The binder covers the face of a β-sheet and an adjoining helical stretch of an Mce-associated membrane protein from Amycolatopsis. This surface mixes hydrophobic side chains with small polar and charged ones. The structures and binding effects described here are all computed, and it would take experiments to confirm them.

Target sequence: MSALTVVLLAAAGWFGFQAHQSTTSGLAANTAFSDSATTSAVTGQLSAAFEAVFSLDYQDVAKTQRAADEYLTGNAVTQYRQLLSAVQQQAVPNHLTLTSRVRTIGIKDITGTTAHVLVFADQTTSRAGIPDTSSGGAQVRLTATEDNGHWRISDIAVL

Starting design, a 64-residue minibinder: QSFIEVFLELLKDTIEDDNEFLVKFNLKSFKEDGAVPEYKKELKEFLKKYKGDDWKEYYKEYLQ

Predicted starting complex, target first:
């Protein structure tokens, strides 16, 4: 149970880092898009989104699905389903709680309405009535897209 | 891939893009997370390699 949750989000067993050979995103962008206001919006909104979609309470699994509907778009919808299906299937039978907390977000770039970030999170699983807990770290690359100030996760790569 | 390897790849990418604002943002975030003591050697070697003569200023600001 606990090892399964850690393996799904914390394990670096699968990697797919794709380095772009060239980027033109380094051109002089509006300072507001690359300054503290923009980085604060990206880090704050993506931290909240990540914590909401990667946290699950067996007593209210629908809350997590509503968060997924709110914060995910594009490829992330299918990727999330694949990543979380086993945890979601085990949540009610095993009285499982998964809590994800973002430690920090690193920003690779923010260009126009697209951001590429790296999330470092701590994840804890527990089962009701059992004092033992399982914890682990996760490293996840996210691509996010913005619409009218609302950032959504459009791609997820667990590292 | 370990946490520090992933973080250093991120820093390398921002340096290669010549985005000094994000280089400093990411180093500040790493320091504020409290992770510097564990990876101080790796970060020092990285700074020497990629920041050249400026590496001591980055070390003073972000690794101490």
């Amino acid at each position: 149970m606990s090892a399964l949750t850690v393996v799904l989000l914390a394990a670096a067993g699968w990697f797919g880092f794709q380095a772009h050979q060239s980027t033109t995103s380094g051109l002089a962008a509006n300072t507001a898009f690359s300054d503290s206001a923009t980085t604060s919006a990206v880090t704050g909104q993506l931290s909240a989104a990540f914590e909401a979609v990667f946290s699950l309470d067996y007593q209210d699994v629908a809350k997590t699905q509503r968060a997924a509907d709110e914060y995910l778009t594009g490829n992330a919808v299918t990727q999330y389903r694949q990543l979380l299906s086993a945890v979601q299937q085990q949540a009610v039978p095993n009285h499982l709680t998964l809590t994800s907390r973002v430690r920090t977000i690193g920003i690779k770039d923010i260009t126009g309405t697209t951001a590429h970030v790296l999330v470092f999170a701590d994840q804890t699983t527990s089962r009701a009535g059992i004092p033992d807990t399982s914890s682990g770290g996760a490293q996840v690359r996210l691509t996010a897209t913005e619409d009218n100030g609302h950032w959504r996760i459009s791609d997820i790569a667990v590292l | 891939q370990s946490f520090i390897e992933v973080f250093l790849e991120l820093l390398k990418d921002t340096i290669e893009d010549d985005n000094e604002f994000l280089v400093k943002f990411n180093l500040k975030s790493f320091k504020e997370d409290g992770a510097v003591p564990e990876y101080k050697k790796e970060l020092k070697e990285f700074l020497k390699k990629y920041k050249g003569d400026d590496w001591k200023e980055y070390y003073k600001e972000y690794l101490q």

Each round makes one or more swaps in the baseline, the best design so far, and is judged against it. Residues of the target are labelled as such, and all others belong to the binder.

Round 1. Is the Q1M, T14Y, F21Y variant a stronger binder?

Prediction: No, it is a much weaker binder. In the baseline, Q1 grazes target Q139, T14 in helix 1 rests against target K108, and F21 in helix 2 lies along target S34, D35, S36 and T39. The variant cannot be placed reliably, so its contacts are unknown. The tyrosines may be too bulky, but no single swap can be blamed.

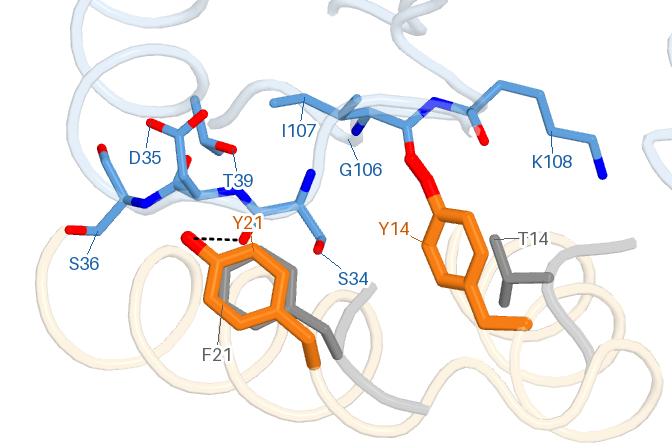
F21Y and T14Y near target D35, S36, T39 and K108, with old side chains gray, new ones orange and target residues blue. Here and below, any dashes link polar atoms that lie close in one sampled model; the description keeps to bonds found in a majority of the models.

Round 2. If we introduce D33G, should we expect the binder to improve?

Prediction: No, expect a steep decline. D33 in helix 2 sits against target R103 and T104, and with glycine there the binding position becomes uncertain. Glycine has no side chain to offer these polar residues and tends to loosen a helix, either of which could matter.

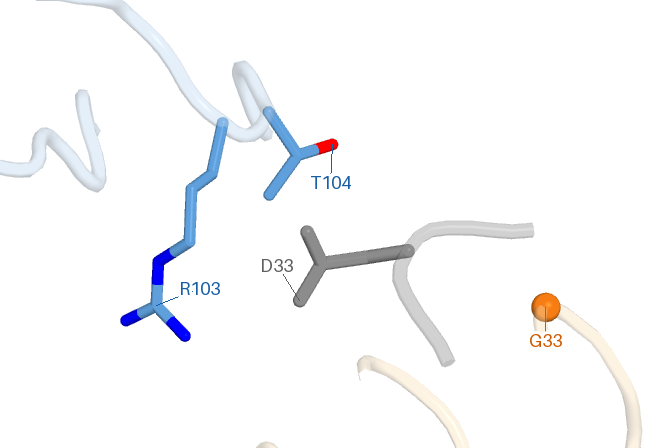
D33G overlaid on the baseline pose, beside target R103 and T104.

Round 3. Would you keep the L10V variant or drop it?

Prediction: Drop it; binding suffers. L10 reaches from helix 1 to target G106, K108 and L118 on the sheet, while the variant has no dependable placement. Valine is shorter and branches next to the backbone, so it probably cannot fill the space above the target's glycine.

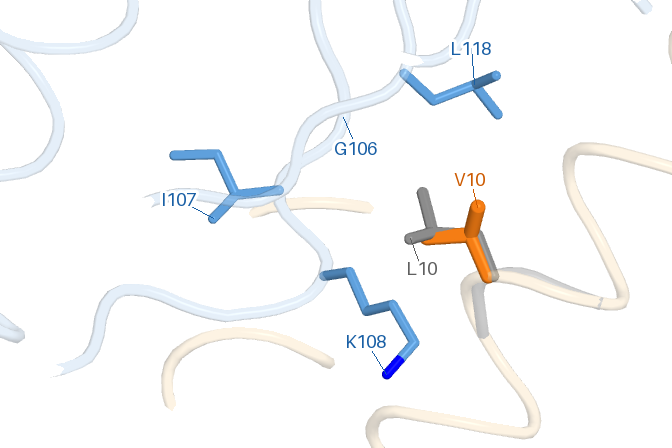
L10V overlaid on the baseline pose, with target G106, I107, K108 and L118.

Round 4. If the F3L, V6L, D13R variant is made, does it lose grip on the target?

Prediction: Yes, its grip loosens greatly. All three sites lie in helix 1, where F3 meets target F120 and Q139, V6 meets target L118 and L159, and D13 meets target K108. The variant finds no convincing position. Losing an aromatic ring and putting a positive charge beside a lysine are both plausible costs, but the effects cannot be separated. The starting design remains the baseline.

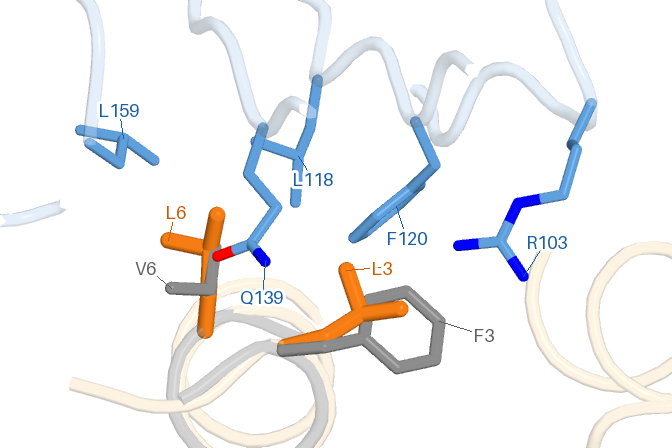
V6L and F3L overlaid on the baseline pose, near target L118, F120, Q139 and L159.

Round 5. Is the F21H, F25H, A35L variant a stronger binder?

Prediction: Yes, much stronger. F21 and F25 in helix 2 present nonpolar rings to a largely polar part of the target. H21 now hydrogen-bonds to the backbone of target D35 and S36. H25 keeps the contacts with target T39 and I107 and adds hydrogen bonds to target T39 and T43. In helix 3, L35 reaches target T104, where alanine makes no lasting contact.

Elsewhere, L10 gains target I107, L22 gains target D109, and D13 forms a salt bridge with target K108. Histidine plausibly suits this patch because it keeps a flat ring while adding hydrogen-bonding nitrogens, though the credit belongs to the three swaps together. All three carry forward in the new baseline.

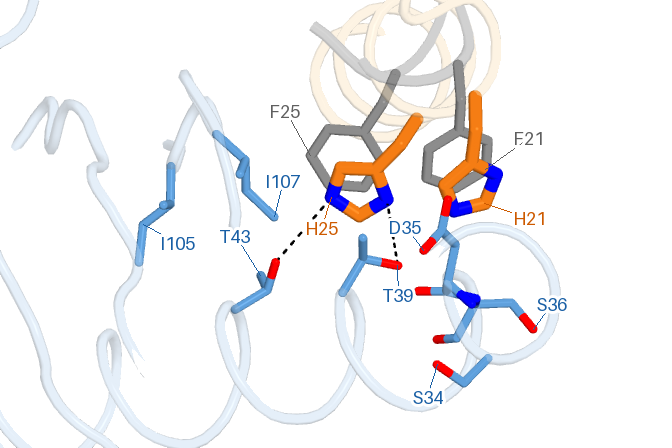
F25H and F21H with target D35, S36, T39, T43 and I107.

Round 6. If we introduce Q1T, D13G and F30L, should we expect the binder to improve?

Prediction: No, expect a decline. G13 gives up both the packing and the salt bridge that D13 has with target K108. T1 loses the faint contact with target Q139, and L30 in helix 2 only brushes target T104, as F30 does. The lost charge pair is the likeliest cause, although it is not tested alone.

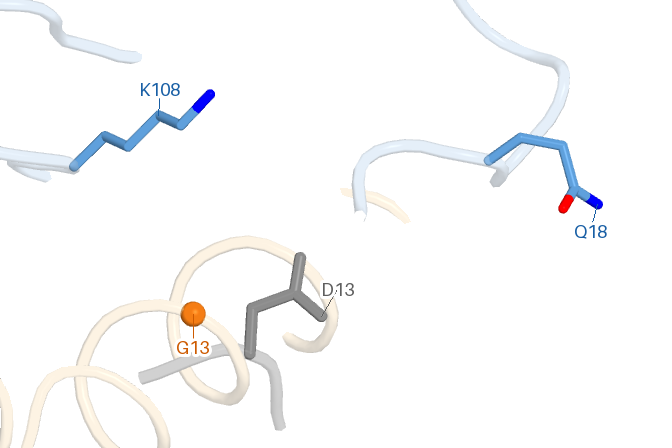
D13G with target K108 and Q18.

Round 7. Would you keep the Q1S variant or drop it?

Prediction: Drop it; binding suffers badly. Glutamine and serine at the binder's N-terminal tip both make only glancing contact with target Q139. Farther away, E38 loses its salt bridge with target R103. That may contribute, but the local contacts do not explain so large a fall.

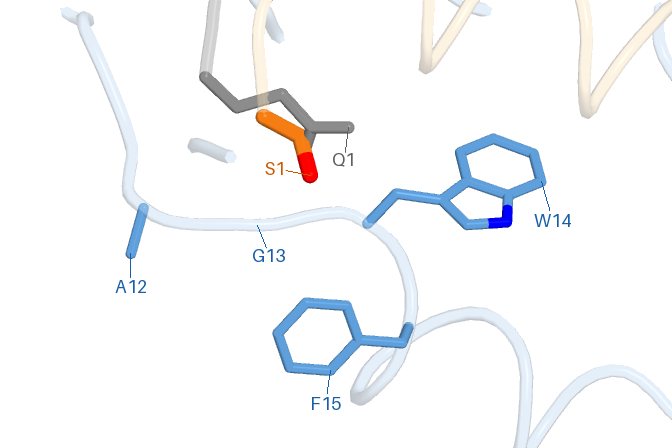
Q1S with target A12, G13, W14 and F15.

Round 8. If the S2H, L35H, E38I variant is made, does it lose grip on the target?

Prediction: Yes, its grip loosens sharply. Like serine, H2 just skims target Q139. In helix 3, H35 trades leucine's packing on target T104 for a hydrogen bond, and the uncharged I38 cannot keep the salt bridge with target R103. The whole binder shifts: F7 gains target F120, but F3 leaves target T104 and N26 no longer rests against target I107. The new hydrogen bond apparently does not offset the combined losses.

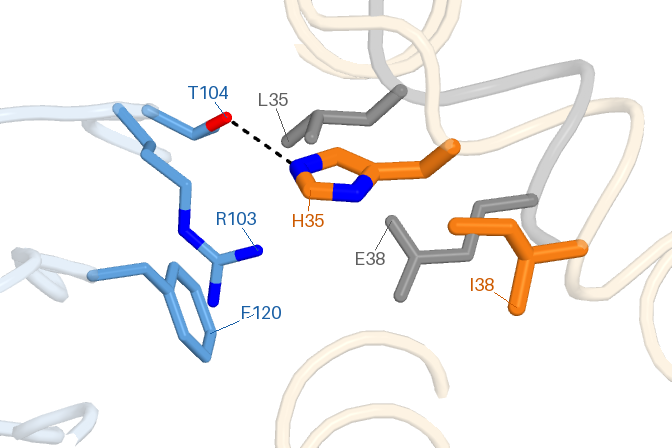
L35H and E38I with target R103, T104 and F120.

Round 9. Is the K56E variant a stronger binder?

Prediction: No, it binds about as well. Position 56 lies in helix 4, away from the interface, and neither side chain engages the target, which probably explains why reversing the charge is tolerated. D13 loses some packing against target K108, with little apparent consequence. The baseline keeps K56.

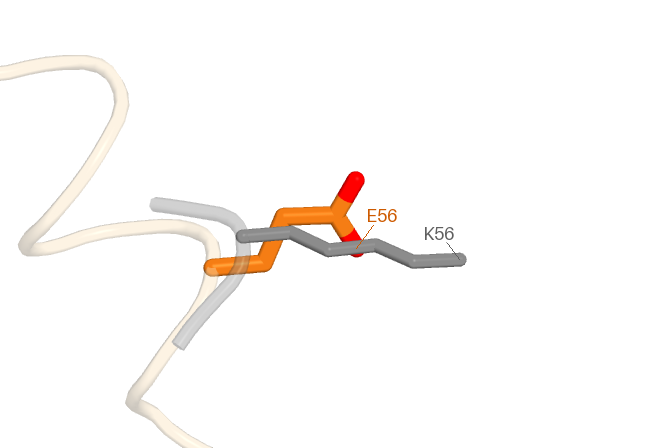
K56E, with no target residue close enough to be drawn.

Round 10. If we introduce L22F, should we expect the binder to improve?

Prediction: No, expect a large decline. L22 in helix 2 fits against target I107 and D109, and phenylalanine keeps both while adding target I110. V6 and F7 also gain target F120. However, L10 loses target I107, H25 loses its hydrogen bond to target T43, and E38 loses its salt bridge with target R103. The larger ring seems to win contacts at the expense of better-matched ones elsewhere.

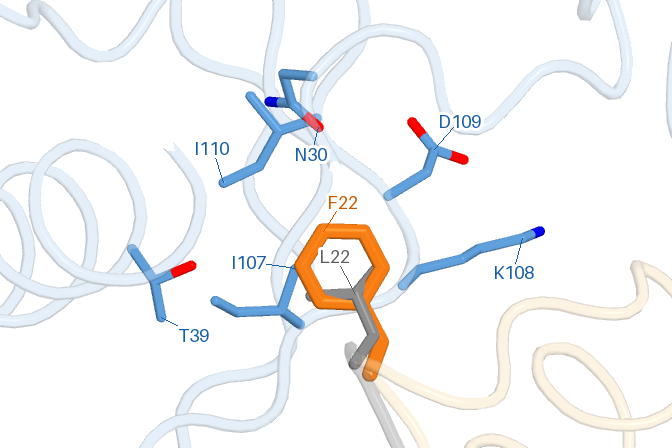
L22F with target I107, K108, D109 and I110.

Round 11. Would you keep the L10I variant or drop it?

Prediction: Drop it; binding suffers. L10 touches target G106, I107, K108 and L118, whereas isoleucine retains only the last two. Isoleucine is the same size as leucine but, like valine in round 3, branches next to the backbone. Both results suggest that this site needs leucine's shape as well as its hydrophobicity.

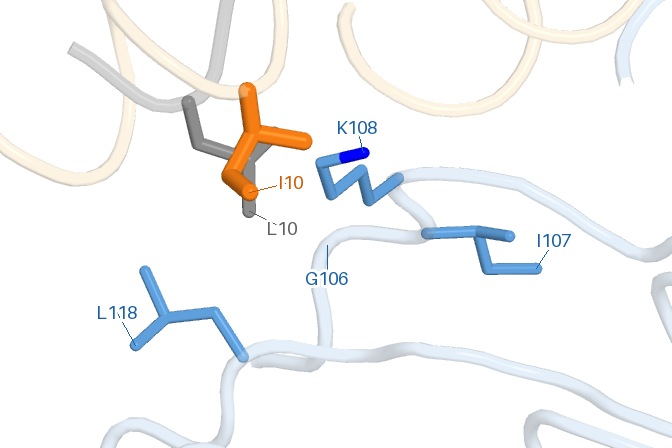
L10I with target G106, I107, K108 and L118.

Round 12. If the V6E variant is made, does it lose grip on the target?

Prediction: No, its grip tightens. V6 in helix 1 lies against target L118 and L159. Glutamate keeps both contacts and adds a salt bridge with target R141, while F3 gains a backbone hydrogen bond to target Q139. Glutamate probably suits the edge of this hydrophobic patch because its carbon chain can lie on the leucines while its charged tip reaches the arginine. V6E joins the baseline.

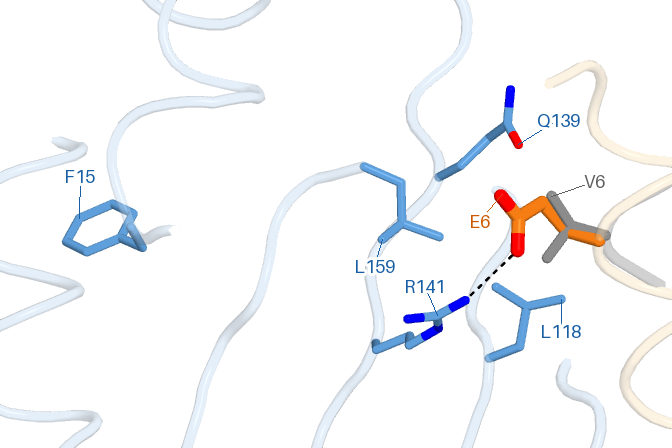
V6E with target L118, Q139, R141 and L159.

Round 13. Is the D17N variant a stronger binder?

Prediction: No, it binds about as well. In the starting design, D17 in helix 1 sits near the like charge of target D109, but in this baseline it has no persistent target contact, and neither does asparagine. There may therefore be little repulsion to relieve. F30 settles more firmly on target T104 without a clear benefit, and D17 stays.

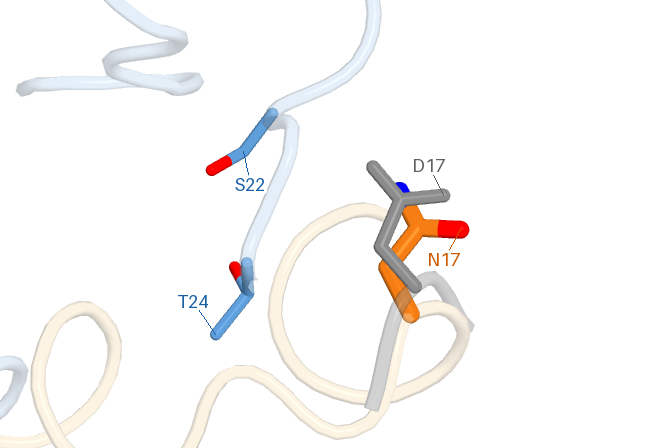
D17N with target S22 and T24.

Round 14. If we introduce F3K, D33E and L35Q, should we expect the binder to improve?

Prediction: No, expect a steep decline. F3 spans target T104, L118, F120 and Q139, but K3 keeps only target F120. E33 gives up aspartate's packing and hydrogen bond with target T104 for packing and a backbone hydrogen bond with target R103. Q35 hydrogen-bonds to target T104 in place of leucine's packing.

F7 gains target F120 and H21 bonds to target T39, while E6 loses target L118. Reduced hydrophobic cover of the sheet is a plausible cause, though this round cannot apportion it among the swaps.

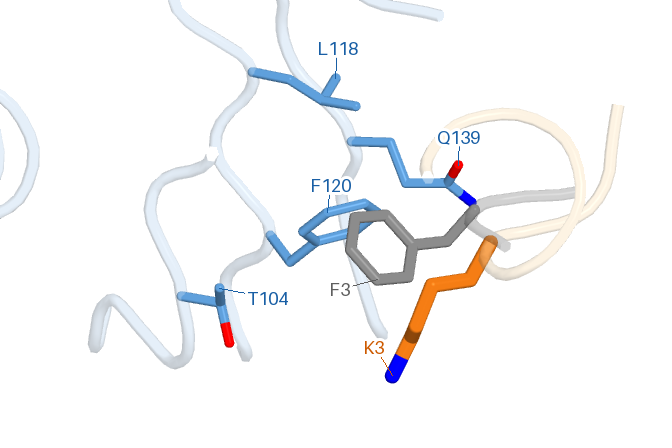
F3K with target T104, L118, F120 and Q139.

Round 15. Would you keep the F3W, N26Q, F30W variant or drop it?

Prediction: Drop it; binding suffers heavily. W3 retains target F120 and Q139 but loses target T104, target L118 and the backbone hydrogen bond. N26 in helix 2 lies on target G106 and I107 and hydrogen-bonds to the backbone of the latter, whereas the longer Q26 merely grazes them.

W30 and F7 do settle on target T104, but E6, T14 and L22 lose target L118, K108 and D109, respectively. Together, the three larger side chains appear to disturb a close fit.

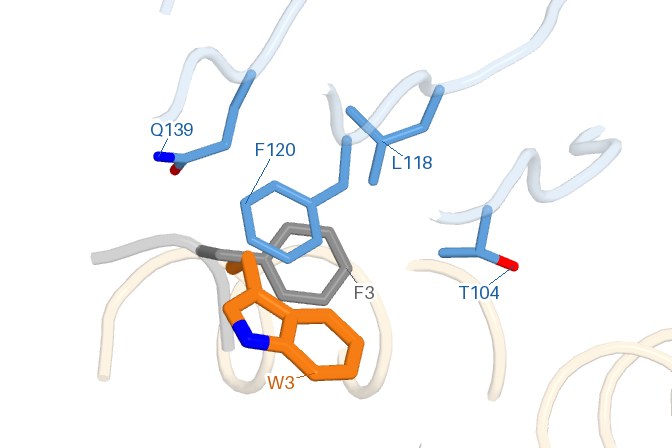
F3W with target T104, L118, F120 and Q139.

Round 16. If the D17L variant is made, does it lose grip on the target?

Prediction: Yes, its grip loosens considerably. Neither residue holds a contact with the target, and the only interface change is that E6 loses target L118, so the contacts leave the result largely unexplained. Since asparagine is tolerated here, the binder's own structure may prefer a small polar residue at this position.

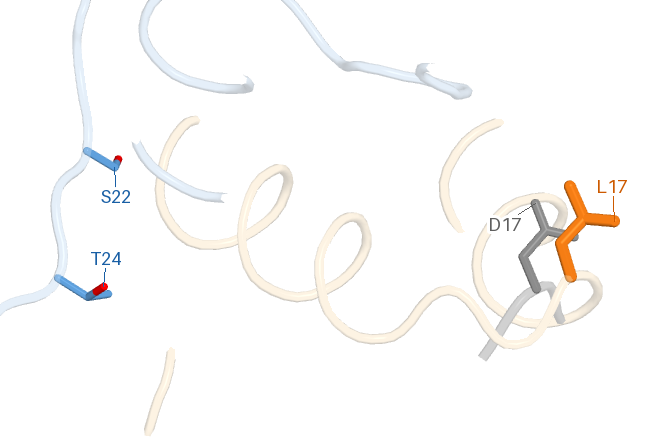
D17L with target S22 and T24.

Round 17. Is the S2Y, H21Y, N26W variant a stronger binder?

Prediction: No, it is far weaker. S2 has only a marginal contact with target Q139, but H21 and N26 hydrogen-bond to the backbone of target S36 and I107, respectively. With three large aromatics substituted, the binder has no trustworthy placement. Crowding at those backbone contacts is a reasonable guess. Y21 also appears in round 1, but never on its own.

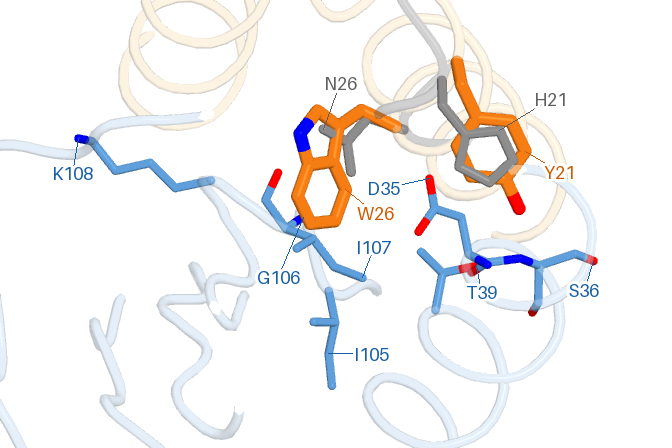
N26W and H21Y overlaid on the baseline pose, near target D35, S36, G106 and I107.

Round 18. If we introduce F3K alone, should we expect the binder to improve?

Prediction: No, expect a large decline. K3 keeps the contact and backbone hydrogen bond with target Q139 but loses target T104, L118 and F120. F7 picks up target F120 and L35 picks up target R103, without making up the difference. This isolates one swap from round 14 and suggests that a flexible, charged chain cannot replace the ring on this hydrophobic patch.

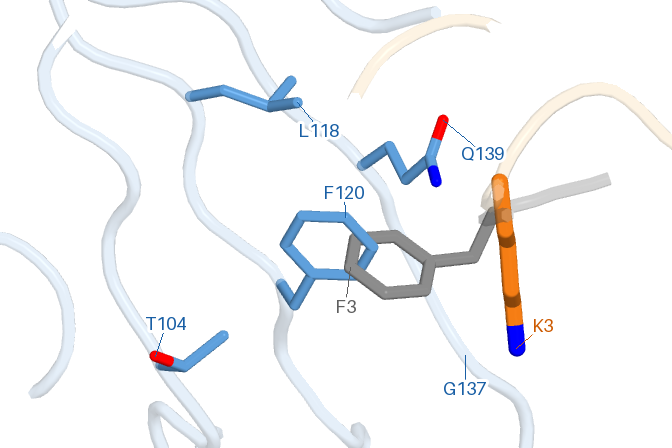
F3K with target T104, L118, F120, G137 and Q139.

The best design overall is the baseline from round 12, which carries V6E, F21H, F25H and A35L. It is predicted to bind far better than the starting design, with a confidently modelled interface.

Final design: QSFIEEFLELLKDTIEDDNEHLVKHNLKSFKEDGLVPEYKKELKEFLKKYKGDDWKEYYKEYLQ

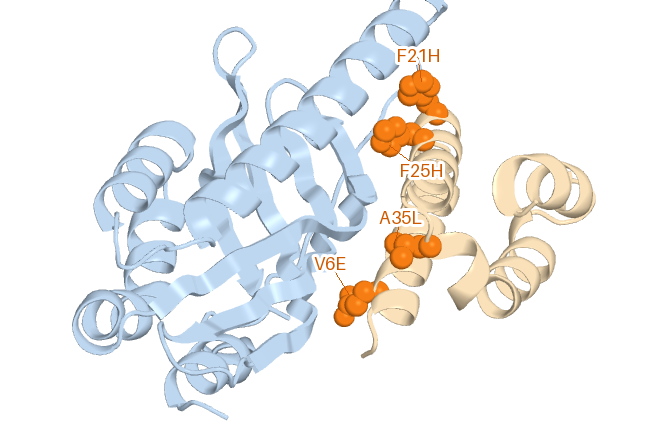
The whole final complex, with the target pale blue, the binder pale orange and side chains that differ from the start as orange spheres.

On the target's sheet, the predictions favor closely fitted hydrophobic side chains: phenylalanine at binder position 3 over target L118 and F120, leucine at 10 over target G106 and I107, and leucine at 22 beside target I107 and D109. Around these they favor acidic residues facing the target's positive charges, with E6 paired to target R141, D13 to target K108 and E38 to target R103. Of these three pairs, only the first is supported by a swap made alone.

The polar parts of the site appear to want compact hydrogen-bonding partners: H21 at target D35 and S36, H25 at target T39 and T43, N26 at the backbone of target I107, and D33 at target T104. L35 also covers target T104, although its contribution is never separated from that of the two histidines.

The predictions argue against lysine at binder position 3, valine or isoleucine at 10, phenylalanine at 22 and glycine at 33. Less directly, they disfavor bulkier residues at 21 and 26 and the removal of the salt bridges. Positions with little target contact also need care, since K56E and D17N are computed to be neutral while Q1S and D17L are computed to be very costly.